Engineer: The target is barrier-to-autointegration factor, a small DNA-binding protein. The site is a largely helical surface with adjoining loops, and the binder is a nanobody, numbered sequentially along its chain.

Target sequence: MTTSQKHQDFVAEPIGDKSLGTLVGIGDVLGRKLEDKGFDKAYVVLGQFLVLKDLFREWLKDTCGANAKQSRDCYGCLKEWCDAFL

Starting nanobody: ELQLVESGGGLVQAGGSLTVSCAASGRTSGILVSGWSRQAPGKERELVAGITSNGYINYADTVKGRFTISRDNAKNTLYLQMNSLKPEDTAMYYCAASLRVNPYYVKLYWGQGTQVTVSG

Folding the sequences together gives this model.
């Protein structure tokens, strides 16, 4: 498996109060844009992922400007987390 | 346990309007995002509209300008006002909500659906 340490750390534990910055592909710039729109914790973004499913990546691009890699990585960590814990 | 029950579906002519409702009961504190999805025969379920607990709203491009999502927190009820209905809007409409069930987990809940049929 060629996933990053950030990815491995994210999927290794329950969602808790993890910050946006723990989401793979979400750094300070994208995190600030999400916070401005009310998505201020990883669990809030997970909630969005669960409702949107396959439309999540487009939502992320439209909401905070994520590029293809960033949106794929964020989708990937959320999906793997769900597979492990749900 | 959170329960979601849709109502208000029915038959309507093209160009008409209809409101569907979703009543939430049971454990309703901790809802993060709620919304409406629809599934037409032979198609995959698709998001129609979503609303976050702090009021941020998203619409699918296919319904923007025609559909309005709203919520009444006192009644724990989510609404979808559908105007200028087209035959292509014919689908089973499902209410969904993501809920923070404890400090560690978020779960997705679905209602049973309400049928909306738009005849030309």
């Amino acid at each position: 498996m060629t996933t990053s340490q950030k990815h491995q750390d994210f999927v290794a534990e329950p969602i808790g109060d993890k910050s946006l910055g723990t989401l793979v592909g979400i750094g300070d710039v994208l995190g600030r844009k999400l916070e401005d729109k009310g998505f201020d914790k990883a669990y809030v973004v997970l909630g969005q992922f669960l409702v949107l499913k396959d439309l999540f990546r487009e939502w992320l691009k439209d909401t905070c400007g994520a590029n293809a890699k960033q949106s794929r990585d964020c989708y990937g960590c959320l999906k793997e987390w769900c597979d492990a814990f749900l | 346990e959170l329960q979601l029950v849709e109502s208000g579906g029915g038959l309507v002519q093209a160009g008409g309007s209809l409101t569907v409702s979703c009543a939430a009961s049971g454990r309703t504190s901790g809802i993060l995002v709620s919304g409406w999805s629809r599934q037409a025969p032979g198609k995959e379920r698709e998001l129609v509209a979503g609303i976050t607990s702090n009021g941020y709203i998203n619409y699918a491009d296919t319904v923007k300008g025609r559909f309005t999502i709203s919520r009444d927190n006192a009644k724990n009820t989510l609404y979808l006002q559908m105007n200028s209905l087209k035959p292509e809007d014919t689908a089973m409409y499902y209410c969904a909500a993501s809920l923070r069930v404890n400090p560690y987990y978020v779960k997705l809940y679905w209602g049973q659906g309400t049928q909306v049929t738009v005849s030309g």

Analyst: Every structure and binding effect we discuss is a computed prediction, not a measurement.

Engineer: What does S34M+N58M do to the starting nanobody?

Analyst: It is a predicted gain and becomes the running best. The start has no reliable placement on the target, whereas this variant does. In CDR2, M58 lies against target E58 and W59, while M34 in CDR1 only grazes target V51. Methionine plausibly suits a tryptophan surface better than polar asparagine, but the two mutations share the credit.

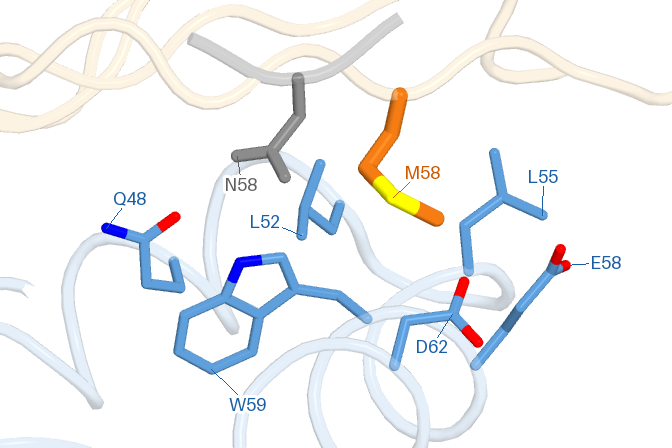
N58M near target E58 and W59, with the old side chain gray, the new one orange and target residues blue. Each close-up shows one of several predicted models, with close polar atoms joined by dashes; the text follows the consensus of the predictions, so the two can differ.

Engineer: With those in place, what about M58T+S98T?

Analyst: That underperforms the running best in silico and is dropped. Beforehand, binder M58 rests on target E58 and W59, and S98 in CDR3 hydrogen-bonds to the backbone of target G47 while touching target L50. The variant cannot be placed with confidence. Threonine may be too short at one position or too bulky at the other.

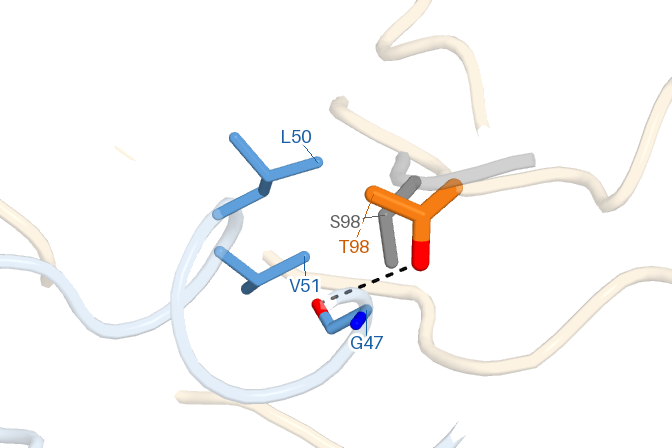
S98T beside target G47, L50 and V51.

Engineer: How does V33A+M58R+K107R fare?

Analyst: It scores above the running best and replaces it. Binder A33 keeps valine's contacts with target Q48 and V51 but leaves target G47. Binder R58 stays on target W59 and trades contact with target E58 for a salt bridge to target D62. Binder 107 only brushes target L50 either way. Elsewhere, the backbone of binder L32 gains a hydrogen bond to target Q48, and binder K64 loses its salt bridge to target E58. This variant alone cannot say which mutation helps.

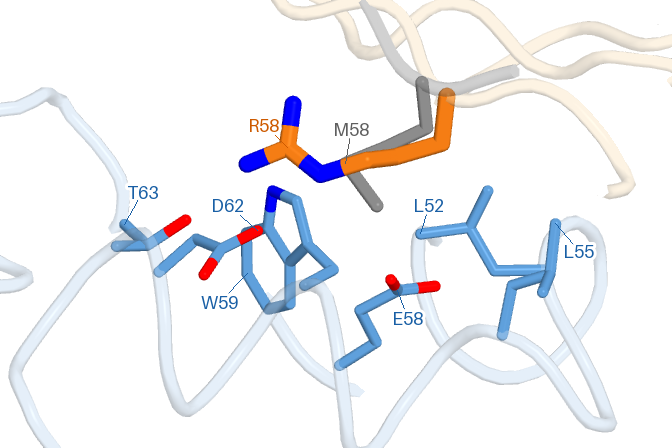
M58R with target E58, W59 and D62.

Engineer: And A33N+Y59K?

Analyst: A large predicted loss, so neither is kept. Binder A33 had nestled against target Q48 and V51, with binder Y59 just reaching target L55, and now no dependable complex emerges. A larger, polar asparagine might fit poorly beside the target's valine, though the lysine could also contribute.

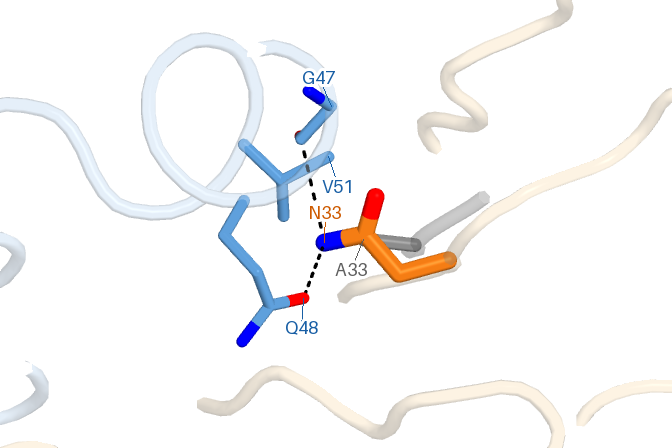
A33N next to target G47, Q48 and V51.

Engineer: What happens with R58M alone?

Analyst: It is predicted to be helpful and gives the new running best. The salt bridge to target D62 goes, but methionine touches target L52 and E58 as well as W59, and binder L108 picks up target V51. Nonpolar packing seems worth more here than an ion pair. It also follows that the earlier gain came from V33A, K107R or both, despite the arginine at 58.

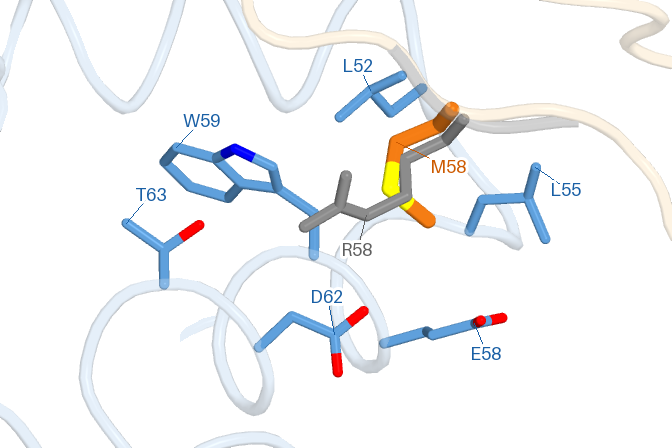
R58M among target L52, E58, W59 and D62.

Engineer: What about its neighbor, with Y59R?

Analyst: It is predicted to be harmless but no real gain, so tyrosine stays. Both side chains merely skim target L55, which may be why the swap matters little. A backbone hydrogen bond appears between binder Y104 and target G16 without any evident benefit.

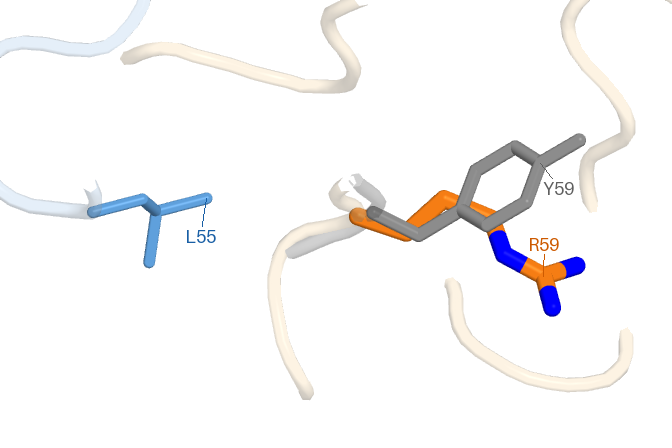
Y59R beside target L55.

Engineer: How does M58F+L108D compare?

Analyst: It scores far below the running best. Binder F58 holds on to target L52 and W59 but loses target E58. Binder 108 gives up packing against target L50 and V51 for a salt bridge with target K53. Uncovering that hydrophobic patch is a plausible cost, although the rigid ring at 58 may share the blame.

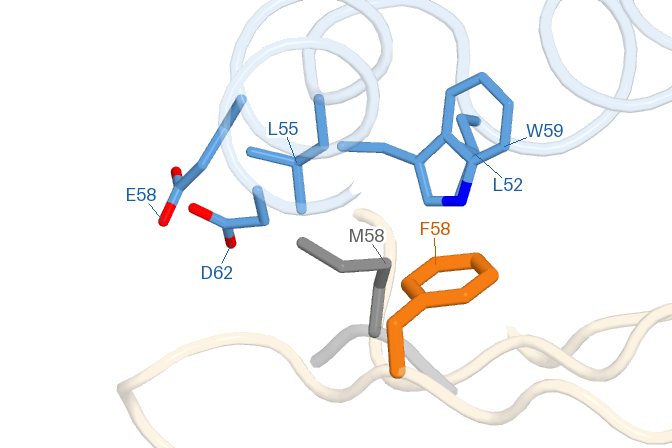
M58F near target L52, E58 and W59.

Engineer: What comes of T52S+Y56P+Y104D?

Analyst: This variant outperforms the running best in silico, and all three mutations carry forward. Binder S52 still touches target F39 and now hydrogen-bonds to target Q48, where threonine only packed. Binder P56 extends the contact at target W59 to D62 and T63. Binder D104, like the tyrosine, rests on target P14 and pairs backbone to backbone with target I15. Binder N54 also gains contact with target K37, and binder P103 a backbone hydrogen bond with target G16. Both loops may seat better, but no single mutation can be credited.

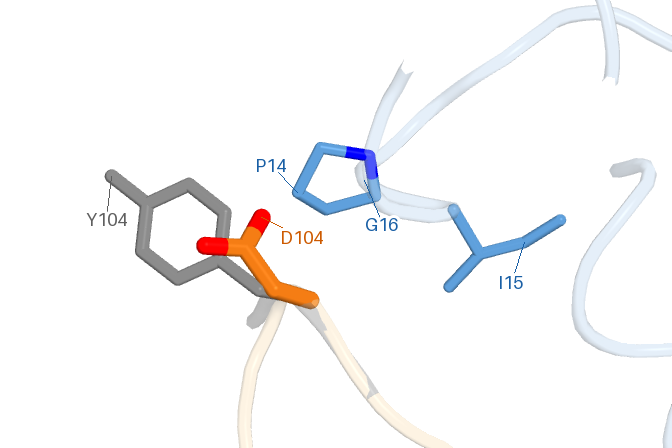
Y104D alongside target P14, I15 and G16.

Engineer: On that design, what does G55E+P56E+Y105W do?

Analyst: It is predicted to be harmful and is set aside. Binder E55 loses glycine's faint contact with the target. Binder E56 keeps target W59 and hydrogen-bonds to target T63, but puts a negative charge near target D62, where proline had packed. Binder W105 adds target P14 to tyrosine's contacts with target W81 and F85. Meanwhile, binder S52 moves from target F39 and Q48 to W59. Repulsion and a rearranged CDR2 may outweigh the additions.

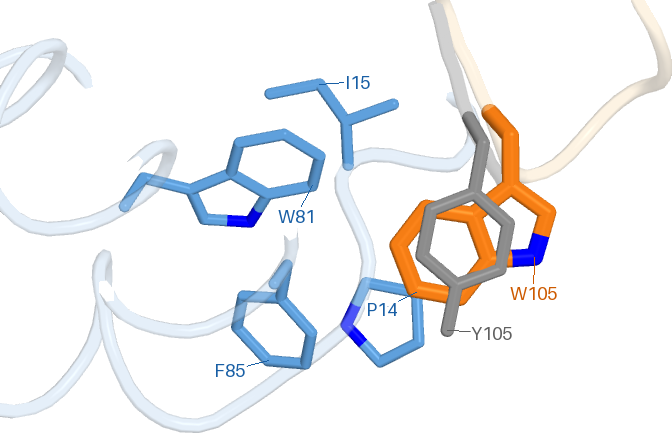
Y105W with target P14, W81 and F85.

Engineer: And M58T+Y59M?

Analyst: That scores below the running best. Binder M58 spans target L52, L55, E58 and W59, whereas threonine reaches only the leucines. Binder 59 remains marginal at target L55. Binder P56 also slips off target W59 and D62, and binder D61 approaches the like-charged target E58. Lost reach at 58 seems the likelier cause, though it is not isolated.

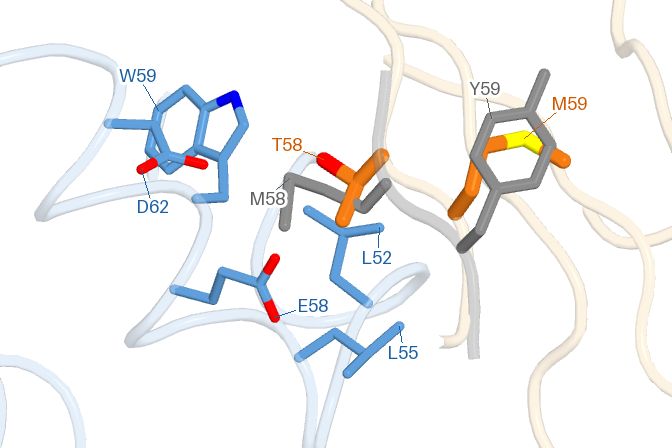
M58T+Y59M near target L52, L55, E58 and W59.

Engineer: What is the prediction for G50R?

Analyst: A predicted loss, so glycine remains. It hardly meets target L52, while arginine contacts target V51, L52 and W59 and hydrogen-bonds to target Q48. However, binder S52 loses both its own bond to that glutamine and its contact with target F39. The long side chain appears to win its contacts by displacing a neighbor's.

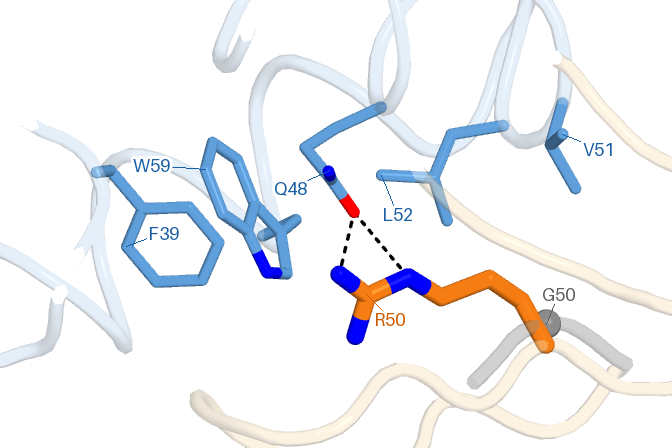
G50R among target F39, Q48, V51, L52 and W59.

Engineer: How about L32F+D104Y?

Analyst: It underperforms in silico by a wide margin. Binder F32 retains leucine's contacts with target Y43, G47 and Q48 and adds target V44. Binder Y104 stays on target P14 but lacks the backbone bond to target I15, and binder P103 loses its bond to target G16. Tyrosine at 104 made that I15 bond in an earlier design, so the larger ring at 32 may be shifting the binder, but that is uncertain.

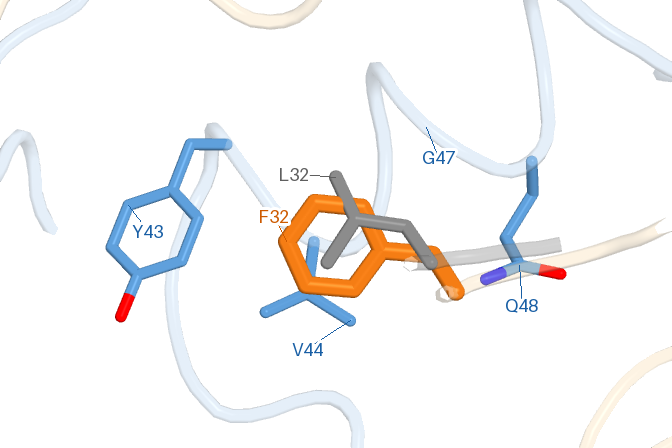
L32F against target Y43, V44, G47 and Q48.

Engineer: And L32W+D104L+R107P?

Analyst: The predicted loss is large. Binder W32 leaves leucine's place at target Y43 and G47 for target G38, F39 and V44, and the backbone bond to target Q48 disappears. Binder L104 comes away from target P14 and I15, while binder P107 meets target L50 and L86 where arginine had little contact. With binder S52 losing its partners and binder R100 finding new ones, the interface appears to have shifted broadly.

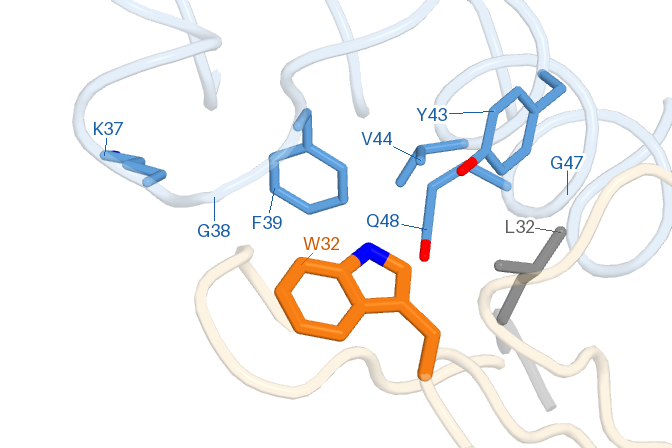
L32W with target G38, F39, Y43 and V44.

Engineer: Where does S98L+R107K+L108F land?

Analyst: Far below the running best in score, with no trustworthy binding arrangement. In the running best, binder S98 sits close against the backbone of target G47, and binder L108 covers target L50 and V51. Larger side chains may crowd that helix. Lysine at 107 is a weaker suspect, since an earlier design docks with it.

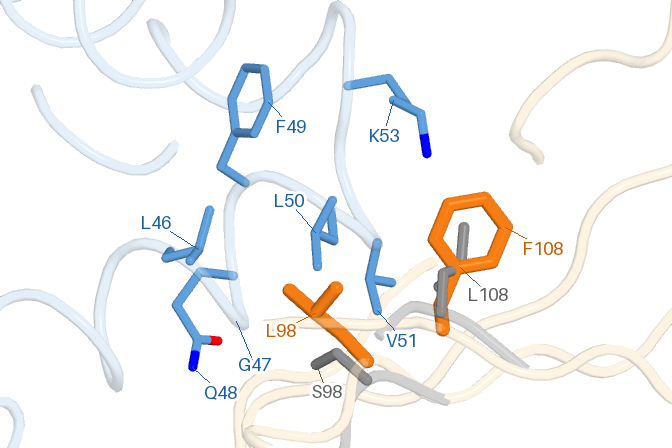
S98L and L108F near target G47, L50 and V51, with the variant overlaid on the earlier design's pose.

Engineer: What does S52K+V106T+L108H give?

Analyst: It is predicted to be very harmful, and the binder's position is again too uncertain to read new contacts. Lysine replaces the small serine bonded to target Q48. The other mutations put polar groups where binder V106 covers target L46 and L50, and binder L108 covers target L50 and V51. Any of these could be costly.

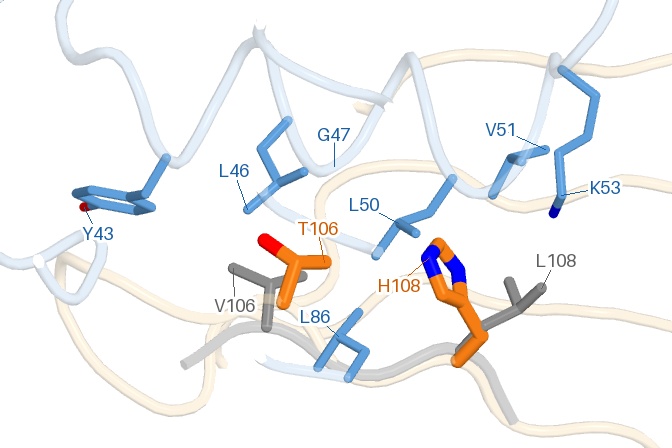
V106T and L108H near target L46, L50 and V51, with the variant superimposed on the earlier design's pose.

Engineer: How does A33Y+R100M+P103M do?

Analyst: It underperforms the running best in silico. Binder R100 had hydrogen-bonded to target Y43 and the target G16 backbone and formed a salt bridge with target D17, whereas methionine keeps only the packing on that tyrosine. Binder 103 and 104 lose their backbone bonds to target G16 and I15. Binder Y33 adds target L52, but binder S52 loses its bond to target Q48. A looser hold on the target loop is a reasonable explanation.

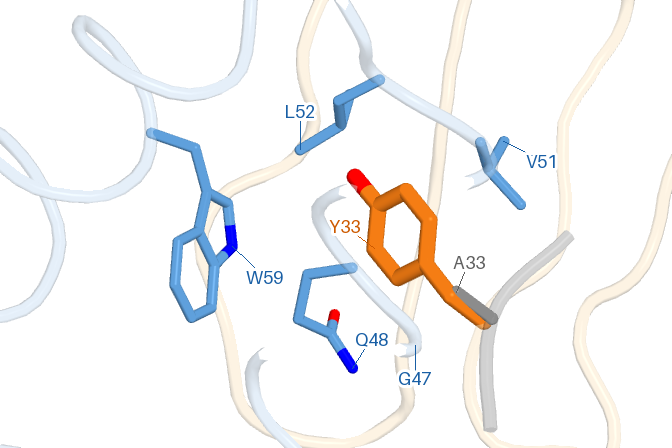
A33Y beside target Q48, V51 and L52.

Engineer: What about G55M+R100D+L108E?

Analyst: That is a predicted loss. Binder D100 still touches target Y43 but makes none of arginine's polar bonds, and its charge is ill suited to target D17. Binder E108 keeps target L50 and swaps target V51 for a salt bridge to target K53. Binder M55, like glycine, scarcely reaches target F39. The new ion pair apparently cannot make up for what is lost.

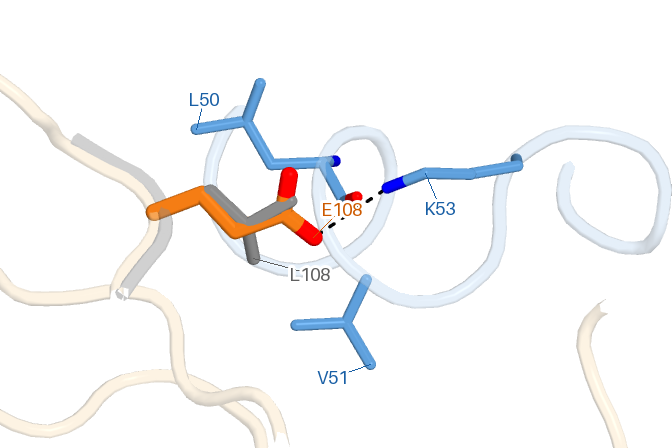
L108E with target L50, V51 and K53.

Engineer: And S52G+P56Y+S98T?

Analyst: It scores far below the running best. Binder G52 loses serine's packing on target F39 and its bond to target Q48, and binder L32 loses its bond to the same glutamine. Binder Y56 keeps target W59 and hydrogen-bonds to target D62 but leaves target T63. Binder T98 preserves serine's contacts and adds target V51, while binder L108 loses target L50. Losing the bonds to the glutamine may matter most, but the mutations cannot be separated.

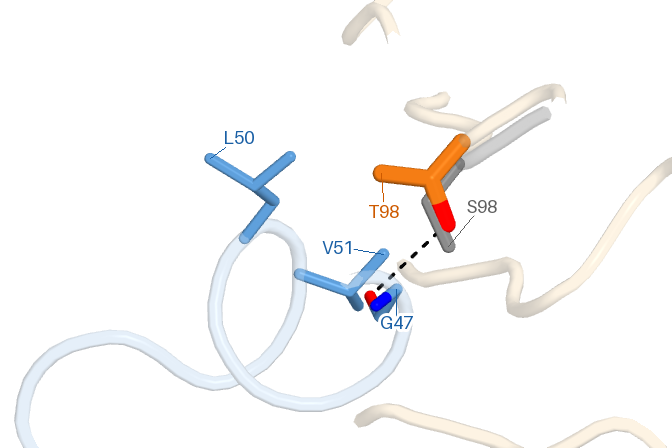
S98T next to target G47, L50 and V51.

Engineer: What does Y59F do?

Analyst: It scores about level with the running best, which stays unchanged. With or without its hydroxyl, the ring makes only glancing contact with target L55, as expected at the edge of an interface.

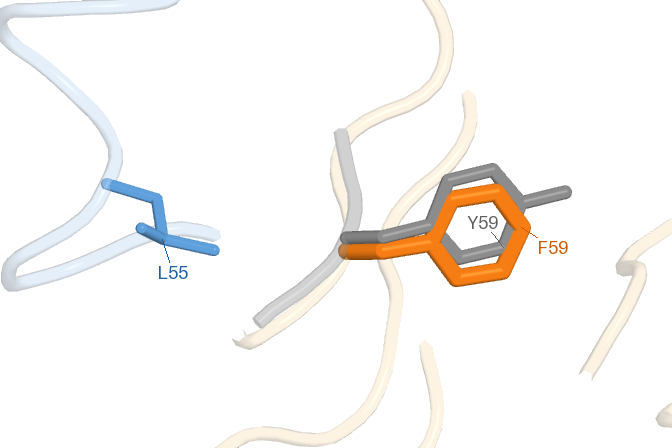
Y59F near target L55.

Engineer: Which design is best overall?

Analyst: The one carrying V33A+S34M+T52S+Y56P+N58M+Y104D+K107R. It far outperforms the start in silico, and its interface is predicted with confidence.

Final nanobody: ELQLVESGGGLVQAGGSLTVSCAASGRTSGILAMGWSRQAPGKERELVAGISSNGPIMYADTVKGRFTISRDNAKNTLYLQMNSLKPEDTAMYYCAASLRVNPDYVRLYWGQGTQVTVSG

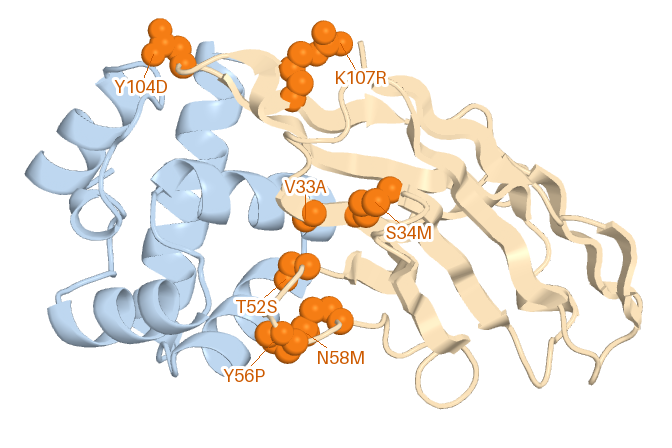
The whole final complex, with the target pale blue, the binder pale orange and side chains that differ from the start as orange spheres.

Engineer: So what does this target want from a binder?

Analyst: The predictions favor nonpolar cover for its helices, supported by well-placed hydrogen bonds. The clearest preference is at binder 58, where flexible methionine spans target L52, L55, E58 and W59 and outperforms arginine in a direct comparison. Most other preferences are inferred from combined mutations and contacts. Aliphatic side chains suit binder 106 and 108, over target L46, L50 and V51, and binder 32, against target Y43 and G47. The binder's framework L47 meets target L52 and L55, and its aromatic Y105 meets target W81 and F85.

Where the chains come close, the predictions favor compact binder residues: alanine at 33, glycine at 50, proline at 56, and serines at 52 and 98 to bond with target Q48 and the target G47 backbone. Binder N54 bonds to the backbone of target K37. The target loop from P14 to D17 is held by positively charged binder R100 and the backbones of binder P103 and D104. Binder 59 tolerates either arginine or phenylalanine.

The predictions disfavor arginine at binder 50, along with variants that add bulk at 32 or 98, put polar or charged groups at 106 or 108, remove the arginine at 100, or bring an acid near target D62. An added contact or salt bridge is not expected to improve binding when it displaces the packing and hydrogen bonds already there.